The surface this binder covers on the copper resistance protein CopZ, from Pseudomonadota, consists of one face of a helix, the cysteine-bearing loop that leads into it, and neighbouring patches on either side. The binder is an antibody Fv. All structures and binding effects described here come from computation, not from measurement.

Target sequence: MPTFDVRGMTCGHCVKAVTASIHELDPAARVDVDLAGGVVKVESDRPAEAIANAIVEAGYEARPVS

Starting design: VH: EVKLEESGGGLVQPGGSLKLSCAASGFTLSDYFMSWVRQTPDKRLELVAATFSGGDLTYYPDSVKGRFTISRDRAKNTLYLQMSSLKSEDTAMYYCTRSEPHSPAIYAYWGQGTLVTVSA VL: DIVMTQSQKFMSTSVGDRVTVTCKASQNVLNILAWYQQKPGQSPKGLIYSATNRYSGVPDRFIGSGSGTDFTLTISNVQSGDLAEYFCQQDYTEHDTFGAGTKLELK

Backbone model:
Amino acid sequence: MPTFDVRGMTCGHCVKAVTASIHELDPAARVDVDLAGGVVKVESDRPAEAIANAIVEAGYEARPVS
Amino acid sequence: EVKLEESGGGLVQPGGSLKLSCAASGFTLSDYFMSWVRQTPDKRLELVAATFSGGDLTYYPDSVKGRFTISRDRAKNTLYLQMSSLKSEDTAMYYCTRSEPHSPAIYAYWGQGTLVTVSA
Amino acid sequence: DIVMTQSQKFMSTSVGDRVTVTCKASQNVLNILAWYQQKPGQSPKGLIYSATNRYSGVPDRFIGSGSGTDFTLTISNVQSGDLAEYFCQQDYTEHDTFGAGTKLELK
């Protein structure tokens, strides 16, 4: 399950934006955001690079952890 | 000076449709997170739609998903809320709000609201 | 969904008093808690964000406190203009939610 370090998320509106961008890529993805840790976990068949790009398109810095 | 002016509210029957407008001045609307927040007659506040800077990304809570659509007109610097399949529980004052992107100080600016009444 | 509970719907006070409005979240929201003021006939206005930070232009007699699940808004030296309804709001989860409000009234 791909995990991403995500910087710049400060509240639930950031969570909304990140989640919406990932669902635009894969509407069936399960997205779990740990706002306290700055970590996003995604259950998806899409490549980690594509998911990271979706998070960047939402306006945040994203780096795969695993 | 930041200004948000809502319009388009009124009386509508259940099952009907209504389109709300929020004219923005003093800033470029597409640079910010914009939202519609409603206040029901018992004073309860709830987010009903949000859109995010830099794209067409949207958020809707389950209570309105599939019935409400938020959109922007960049040329008119205007935010819209298209409401359809209206129910009596949608009766509320509808506020347009601006949130600073990447800031925890959300709902920083509010319009004066426009009243929607859904009644048989 | 996170339920925000403001257990006191009404509070009576006098000009010059100190009052404390409480808000409890059904689960941990860290410090991602805001307070809004709504005067009669007006739209809501931001008072506090991140539990303790005042919005620009908000007098320092409005003091936010708390973290996790238990939060307070303290208004010292209450003015007649502070007689309003106060709402807490969490924005920790994707579905942000508001408390039902606490109305501050004159004795």
């Amino acid at each position: 399950m791909p995990t991403f370090d995500v910087r710049g998320m400060t509240c639930g509106h950031c969570v909304k934006a990140v989640t919406a961008s990932i669902h635009e890529l894969d509407p069936a993805a399960r997205v779990d955001v740990d706002l306290a840790g700055g970590v996003v976990k995604v259950e998806s068949d899409r490549p980690a690079e594509a998911i990271a790009n979706a998070i960047v398109e939402a306006g945040y810095e994203a780096r795969p952890v695993s | 000076e930041v200004k948000l002016e809502e319009s388009g509210g009124g009386l509508v029957q259940p099952g009907g449709s209504l389109k709300l407008s929020c004219a923005a001045s003093g800033f470029t609307l597409s640079d910010y997170f914009m939202s519609w927040v409603r206040q029901t007659p018992d004073k309860r506040l709830e987010l009903v739609a949000a859109t995010f800077s830099g794209g067409d990304l949207t958020y809707y809570p389950d209570s309105v998903k599939g019935r409400f659509t938020i959109s922007r007109d960049r040329a008119k610097n205007t935010l819209y809320l298209q409401m359809s399949s209206l129910k009596s529980e949608d009766t509320a004052m509808y506020y347009c709000t601006r949130s600073e992107p990447h800031s925890p100080a959300i709902y920083a600016y509010w319009g004066q609201g426009t009243l929607v009444t859904v009644s048989a | 969904d996170i339920v925000m509970t403001q257990s006191q719907k009404f509070m009576s006070t006098s000009v010059g008093d100190r009052v404390t409005v409480t808000c409890k979240a059904s689960q941990n929201v860290l410090n991602i808690l805001a307070w809004y003021q709504q005067k009669p006939g007006q739209s809501p206005k931001g008072l506090i964000y991140s539990a303790t930070n005042r919005y620009s232009g908000v007098p320092d007699r409005f003091i936010g406190s708390g973290s996790g699940t238990d939060f307070t808004l303290t208004i010292s030296n209450v003015q007649s203009g502070d007689l309003a309804e106060y709402f807490c709001q969490q924005d920790y989860t994707e579905h942000d939610t508001f408390g039902a409000g606490t109305k501050l009234e004159l004795k």

Binder residues carry the prefix H: for the heavy chain or L: for the light chain, and target residues carry none. Numbering runs sequentially along each chain.

Trial 1 makes the change H:F52L + H:Y59S + L:D91E, and the predicted effect is a far looser hold than the starting design's. Originally both aromatic rings lie against Lys16, while L:Asp91 forms a salt bridge with that lysine and hydrogen bonds with Gly12 and His13. The variant has no reliable pose, but losing the rings and lengthening the acid could each disturb this arrangement.

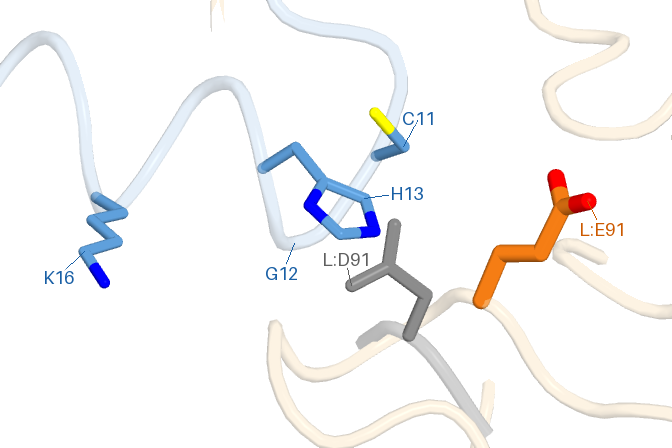
L:D91E beside Cys11, Gly12, His13 and Lys16, with the old side chain gray, the new one orange and target residues blue. Dashes in these pictures mark polar contacts in a single prediction; the text goes by what most predictions agree on, which may be fewer bonds.

If you make H:P104N + L:D91H + L:E94Y, as in trial 2, predicted binding falls steeply. H:Pro104 only grazes Thr10 and Cys11, whereas L:Glu94 lies along Val15, Lys16 and Thr19. The new contacts are uncertain; exchanging acids for bulky rings may suit the positively charged Lys16 poorly.

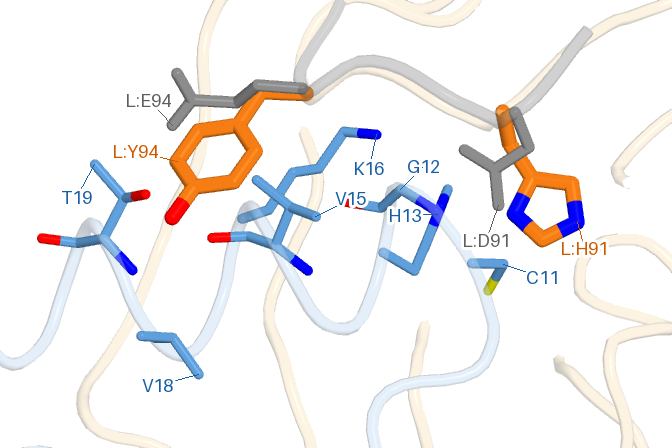
L:E94Y and L:D91H, overlaid on the earlier pose, near Gly12, His13, Val15, Lys16 and Thr19.

In trial 3, H:Y59E + H:H102Y + L:T93S renders the binder less sticky in the model. It replaces the ring against Lys16, the histidine against Gly59 and Tyr60, and a threonine at the fringe of the site. Without a dependable pose, the loss cannot be traced to a particular contact.

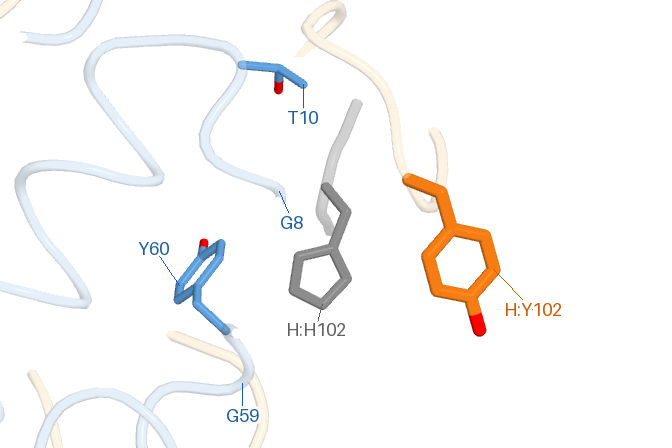
H:H102Y, overlaid on the earlier pose, with Gly8, Thr10, Gly59 and Tyr60.

Trial 4, H:L57I + H:Y59N + L:I32S, is expected to be far looser than the best design so far. H:Leu57 normally covers Ala20, Ser21 and Glu24, H:Tyr59 flanks Lys16, and L:Ile32 meets Cys11 and Leu35. The variant cannot be placed with confidence, but small polar replacements plausibly give up nonpolar packing.

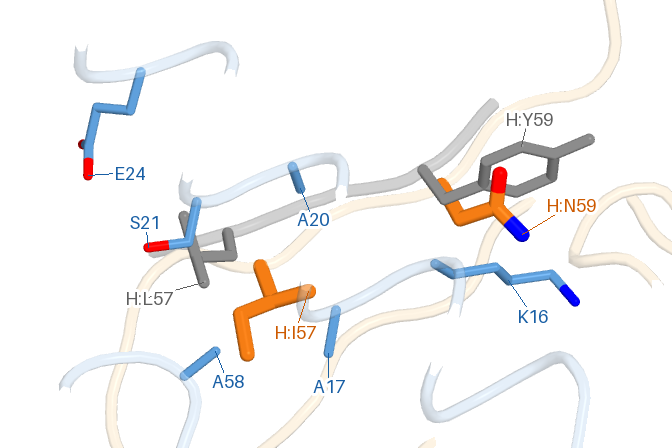
H:L57I and H:Y59N, overlaid on the earlier pose, near Lys16, Ala20, Ser21 and Glu24.

The complex with the H:F33P + H:Y59V + L:T93K variant of trial 5 is computed to hold less tightly. Proline scarcely reaches His13, on which H:Phe33 rests. Valine still meets Lys16, and the new lysine finds no steady partner. The salt bridge from L:Asp91 to Lys16 also disappears, and these losses seem to outweigh the packing gained elsewhere.

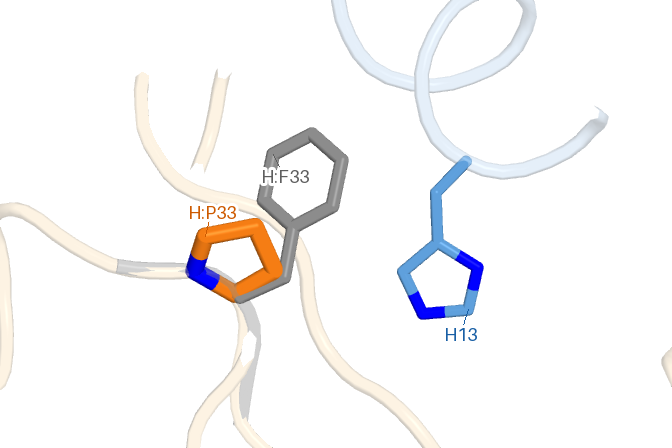
H:F33P beside His13, with the old binder laid onto the new pose.

Trial 6 makes the change H:F52L + L:I32L + L:E94K, with a much weaker grip as the predicted effect. It removes the ring over Lys16 and Ala17, reshapes the side chain against Cys11 and Leu35, and reverses a charge beside Lys16. Repulsion between lysines is a reasonable suspicion, though no trustworthy pose supports it.

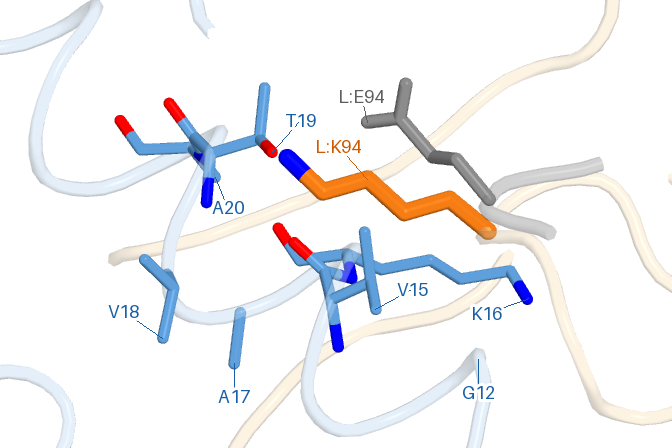
L:E94K, overlaid on the earlier pose, near Val15, Lys16 and Thr19.

If you make H:I106L + L:L30K + L:D91N, as in trial 7, modelled binding drops sharply. In the starting design H:Ile106 touches His13 and L:Leu30 touches Ala36. The variant's placement is unresolved, but asparagine, although shaped like aspartate, lacks the charge for a salt bridge with Lys16.

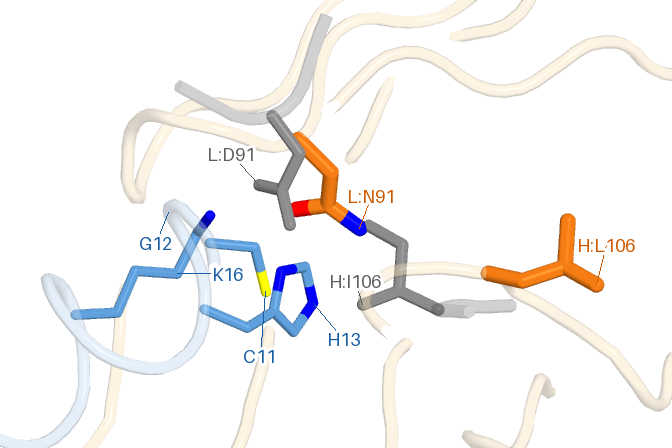
L:D91N and H:I106L, overlaid on the earlier pose, with Cys11, Gly12, His13 and Lys16.

In trial 8, H:F52Y + L:I32L + L:Y92S is predicted to leave the binder far less sticky. A hydroxyl joins the ring beside Lys16 and Ala17, and the light-chain residues against Leu35 both change. Shrinking L:Tyr92 may uncover that leucine, although the new geometry is too uncertain to tell.

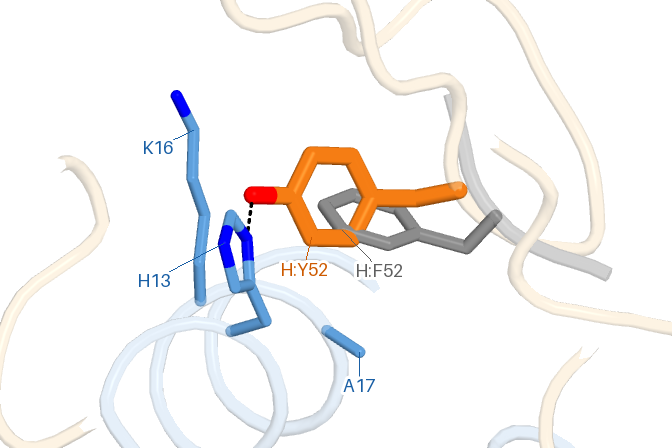
H:F52Y with His13, Lys16 and Ala17.

Trial 9, H:F33W, is expected to be far tighter than the starting design. Tryptophan keeps the contact with His13 and extends to Ala17, while L:Asp91 now also presses on His13. These target residues lie one helical turn apart, a distance the larger indole appears able to span. The substitution is carried forward.

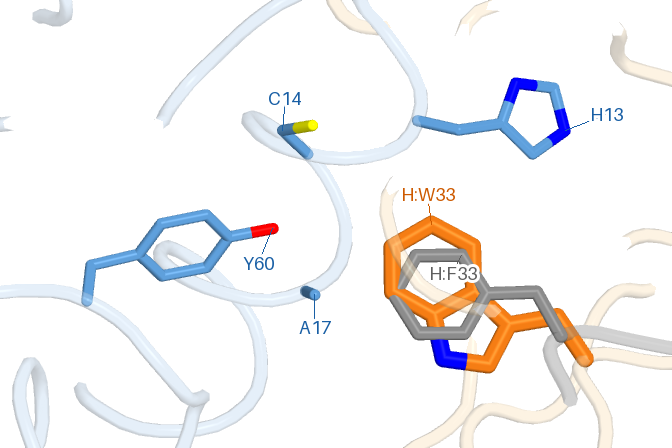
H:F33W with His13, Cys14, Ala17 and Tyr60.

The complex with the H:W33F + H:L57V + H:I106P variant of trial 10 is computed to be much weaker than that of the best design so far. Phenylalanine gives up Ala17, valine falls short of Glu24, and proline only brushes His13 where isoleucine meets both Cys11 and His13. New backbone hydrogen bonds to His13 apparently cannot offset the thinner packing and a lost hydrogen bond to Tyr60.

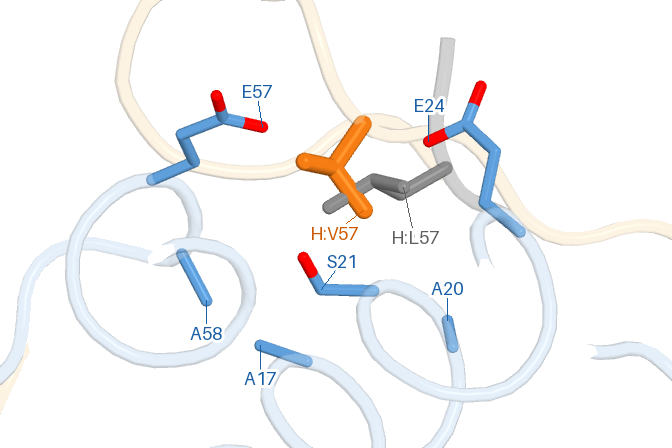
H:L57V near Ala17, Ala20, Ser21 and Glu24.

Trial 11 makes the single change H:H102P, and the predicted hold is far looser. H:His102 rests on Tyr60, hydrogen bonds to it, and bonds to Thr10 through its backbone. Proline, with no polar side chain and a constrained backbone, keeps no steady contact here, which probably explains the loss.

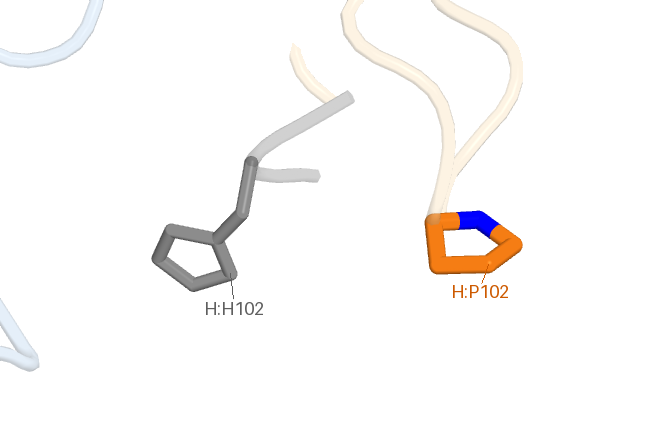
H:H102P, with the old binder laid onto the new pose.

If you make L:H95N, as in trial 12, computed binding goes down. Neither residue touches the target consistently, and L:Asp91 even gains a hydrogen bond to the Gly12 backbone. The contacts do not explain this result.

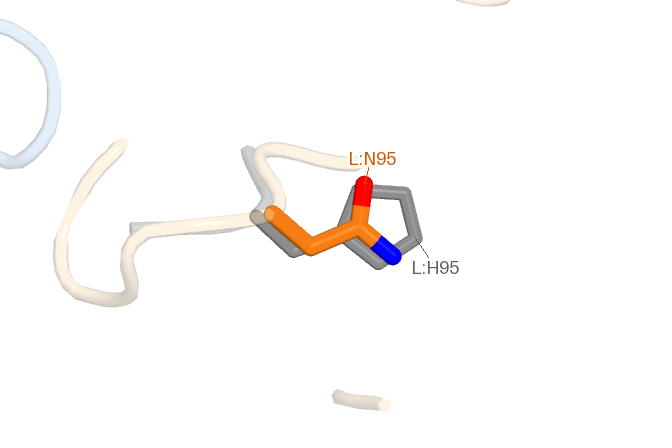
L:H95N, with no target residue close enough to draw.

In trial 13, H:S53G + L:T93N + L:H95S renders the modelled binder much less sticky, with no well-defined pose. Of the original residues only L:Thr93 reaches the target, skimming Gly12 and Lys16. Direct contacts explain little, and altered loop shape is one possibility.

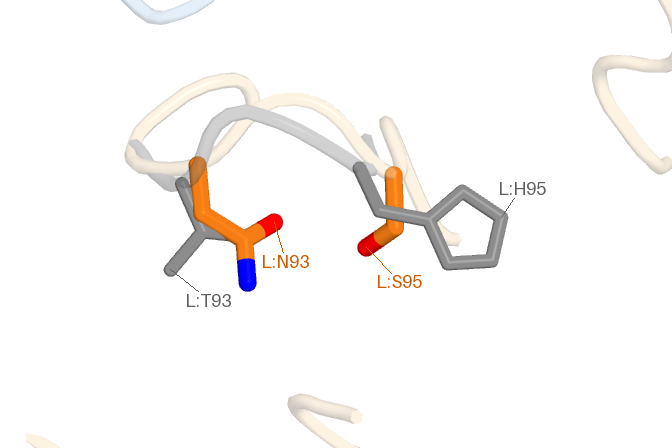
L:T93N and L:H95S, with no target residue within drawing range.

Trial 14, L:L30P + L:D91S + L:E94D, is expected to be far looser than the best design so far. Proline replaces the leucine on Ala36, serine removes the charge paired with Lys16, and aspartate shortens the side chain along Val15 and Thr19. Any of these could matter, and the variant's pose remains unsettled.

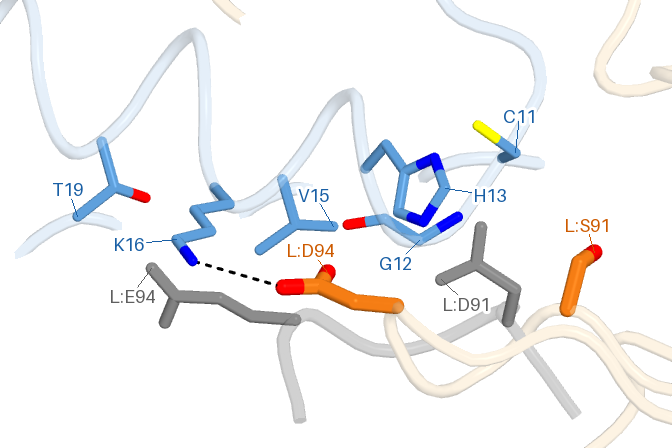
L:D91S and L:E94D with Cys11, Gly12, His13, Val15, Lys16 and Thr19.

The complex with the H:G55R + H:S99F + H:H102P variant of trial 15 is predicted to hold more tightly. Where glycine and serine have no steady partners, H:Arg55 forms a salt bridge with Glu24 and a hydrogen bond to the Glu57 backbone, and H:Phe99 settles against Cys11 and His13. H:Pro102 loses Tyr60 but this time keeps the backbone bond to Thr10. Since proline alone is costly in trial 11, its companions probably compensate for it or change its surroundings. All three substitutions are carried forward.

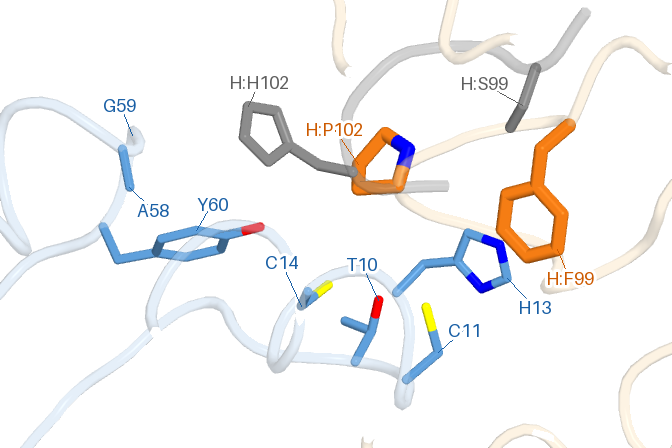
H:H102P and H:S99F near Thr10, Cys11, His13 and Tyr60.

Trial 16 makes the change H:G54E + H:P101S + L:T93S, and the computed effect is a tighter hold. H:Glu54, like the glycine it replaces, has no steady target contact. H:Ser101 newly grazes Cys11, His13 and Cys14, while L:Ser93 skims Gly12 but no longer Lys16. H:Trp33 trades Cys14 for Lys16, H:Leu47 leaves Lys16, and H:Phe99 leaves Cys11. These mixed shifts do not clearly explain the gain, and the substitutions are kept together.

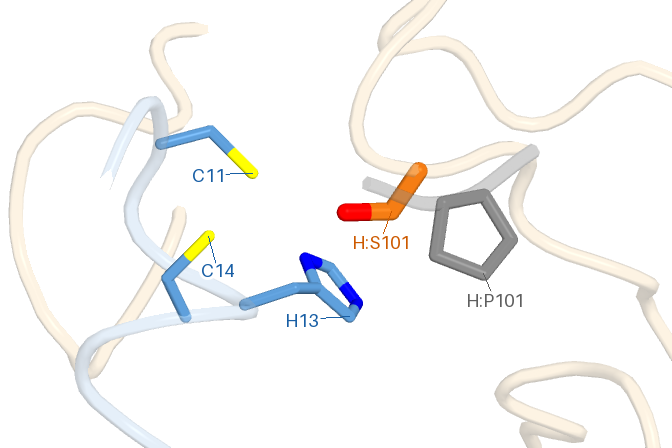
H:P101S with Cys11, His13 and Cys14.

The best design overall is that of trial 16, which carries H:F33W + H:G54E + H:G55R + H:S99F + H:P101S + H:H102P + L:T93S. It is predicted to bind far more tightly than the start, and its interface is modelled with confidence.

Final design: VH: EVKLEESGGGLVQPGGSLKLSCAASGFTLSDYWMSWVRQTPDKRLELVAATFSERDLTYYPDSVKGRFTISRDRAKNTLYLQMSSLKSEDTAMYYCTRFESPSPAIYAYWGQGTLVTVSA VL: DIVMTQSQKFMSTSVGDRVTVTCKASQNVLNILAWYQQKPGQSPKGLIYSATNRYSGVPDRFIGSGSGTDFTLTISNVQSGDLAEYFCQQDYSEHDTFGAGTKLELK

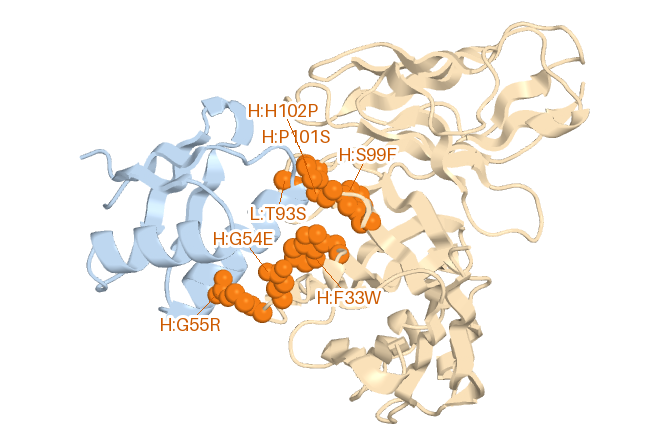
The whole final complex, with the target pale blue, the binder pale orange and side chains that differ from the start as orange spheres.

The predictions favor a binder that surrounds His13 and Lys16. His13 suits aromatic neighbours: tryptophan at H:33, the only gain isolated by a single substitution, and perhaps phenylalanine at H:99. Lys16 pairs with the acids L:Asp91 and L:Asp96, while H:Tyr59 and L:Glu94 lie against it. Farther along the helix, H:Leu57 supplies nonpolar cover for Ala17 and Ala20, and H:Arg55 offers a long, positive side chain to Glu24. On the other flank, L:Leu30, L:Ile32 and L:Tyr92 provide hydrophobic packing for Cys11, Leu35 and Ala36.

The same predictions argue against replacing L:Asp91, L:Glu94, H:Tyr59, H:Phe52 or L:Ile32. Every variant that does so fares worse, although each carries other substitutions too. They also disfavor proline at H:102 on its own, and they counsel caution at L:His95, where a substitution lowers computed binding even without a steady contact to lose.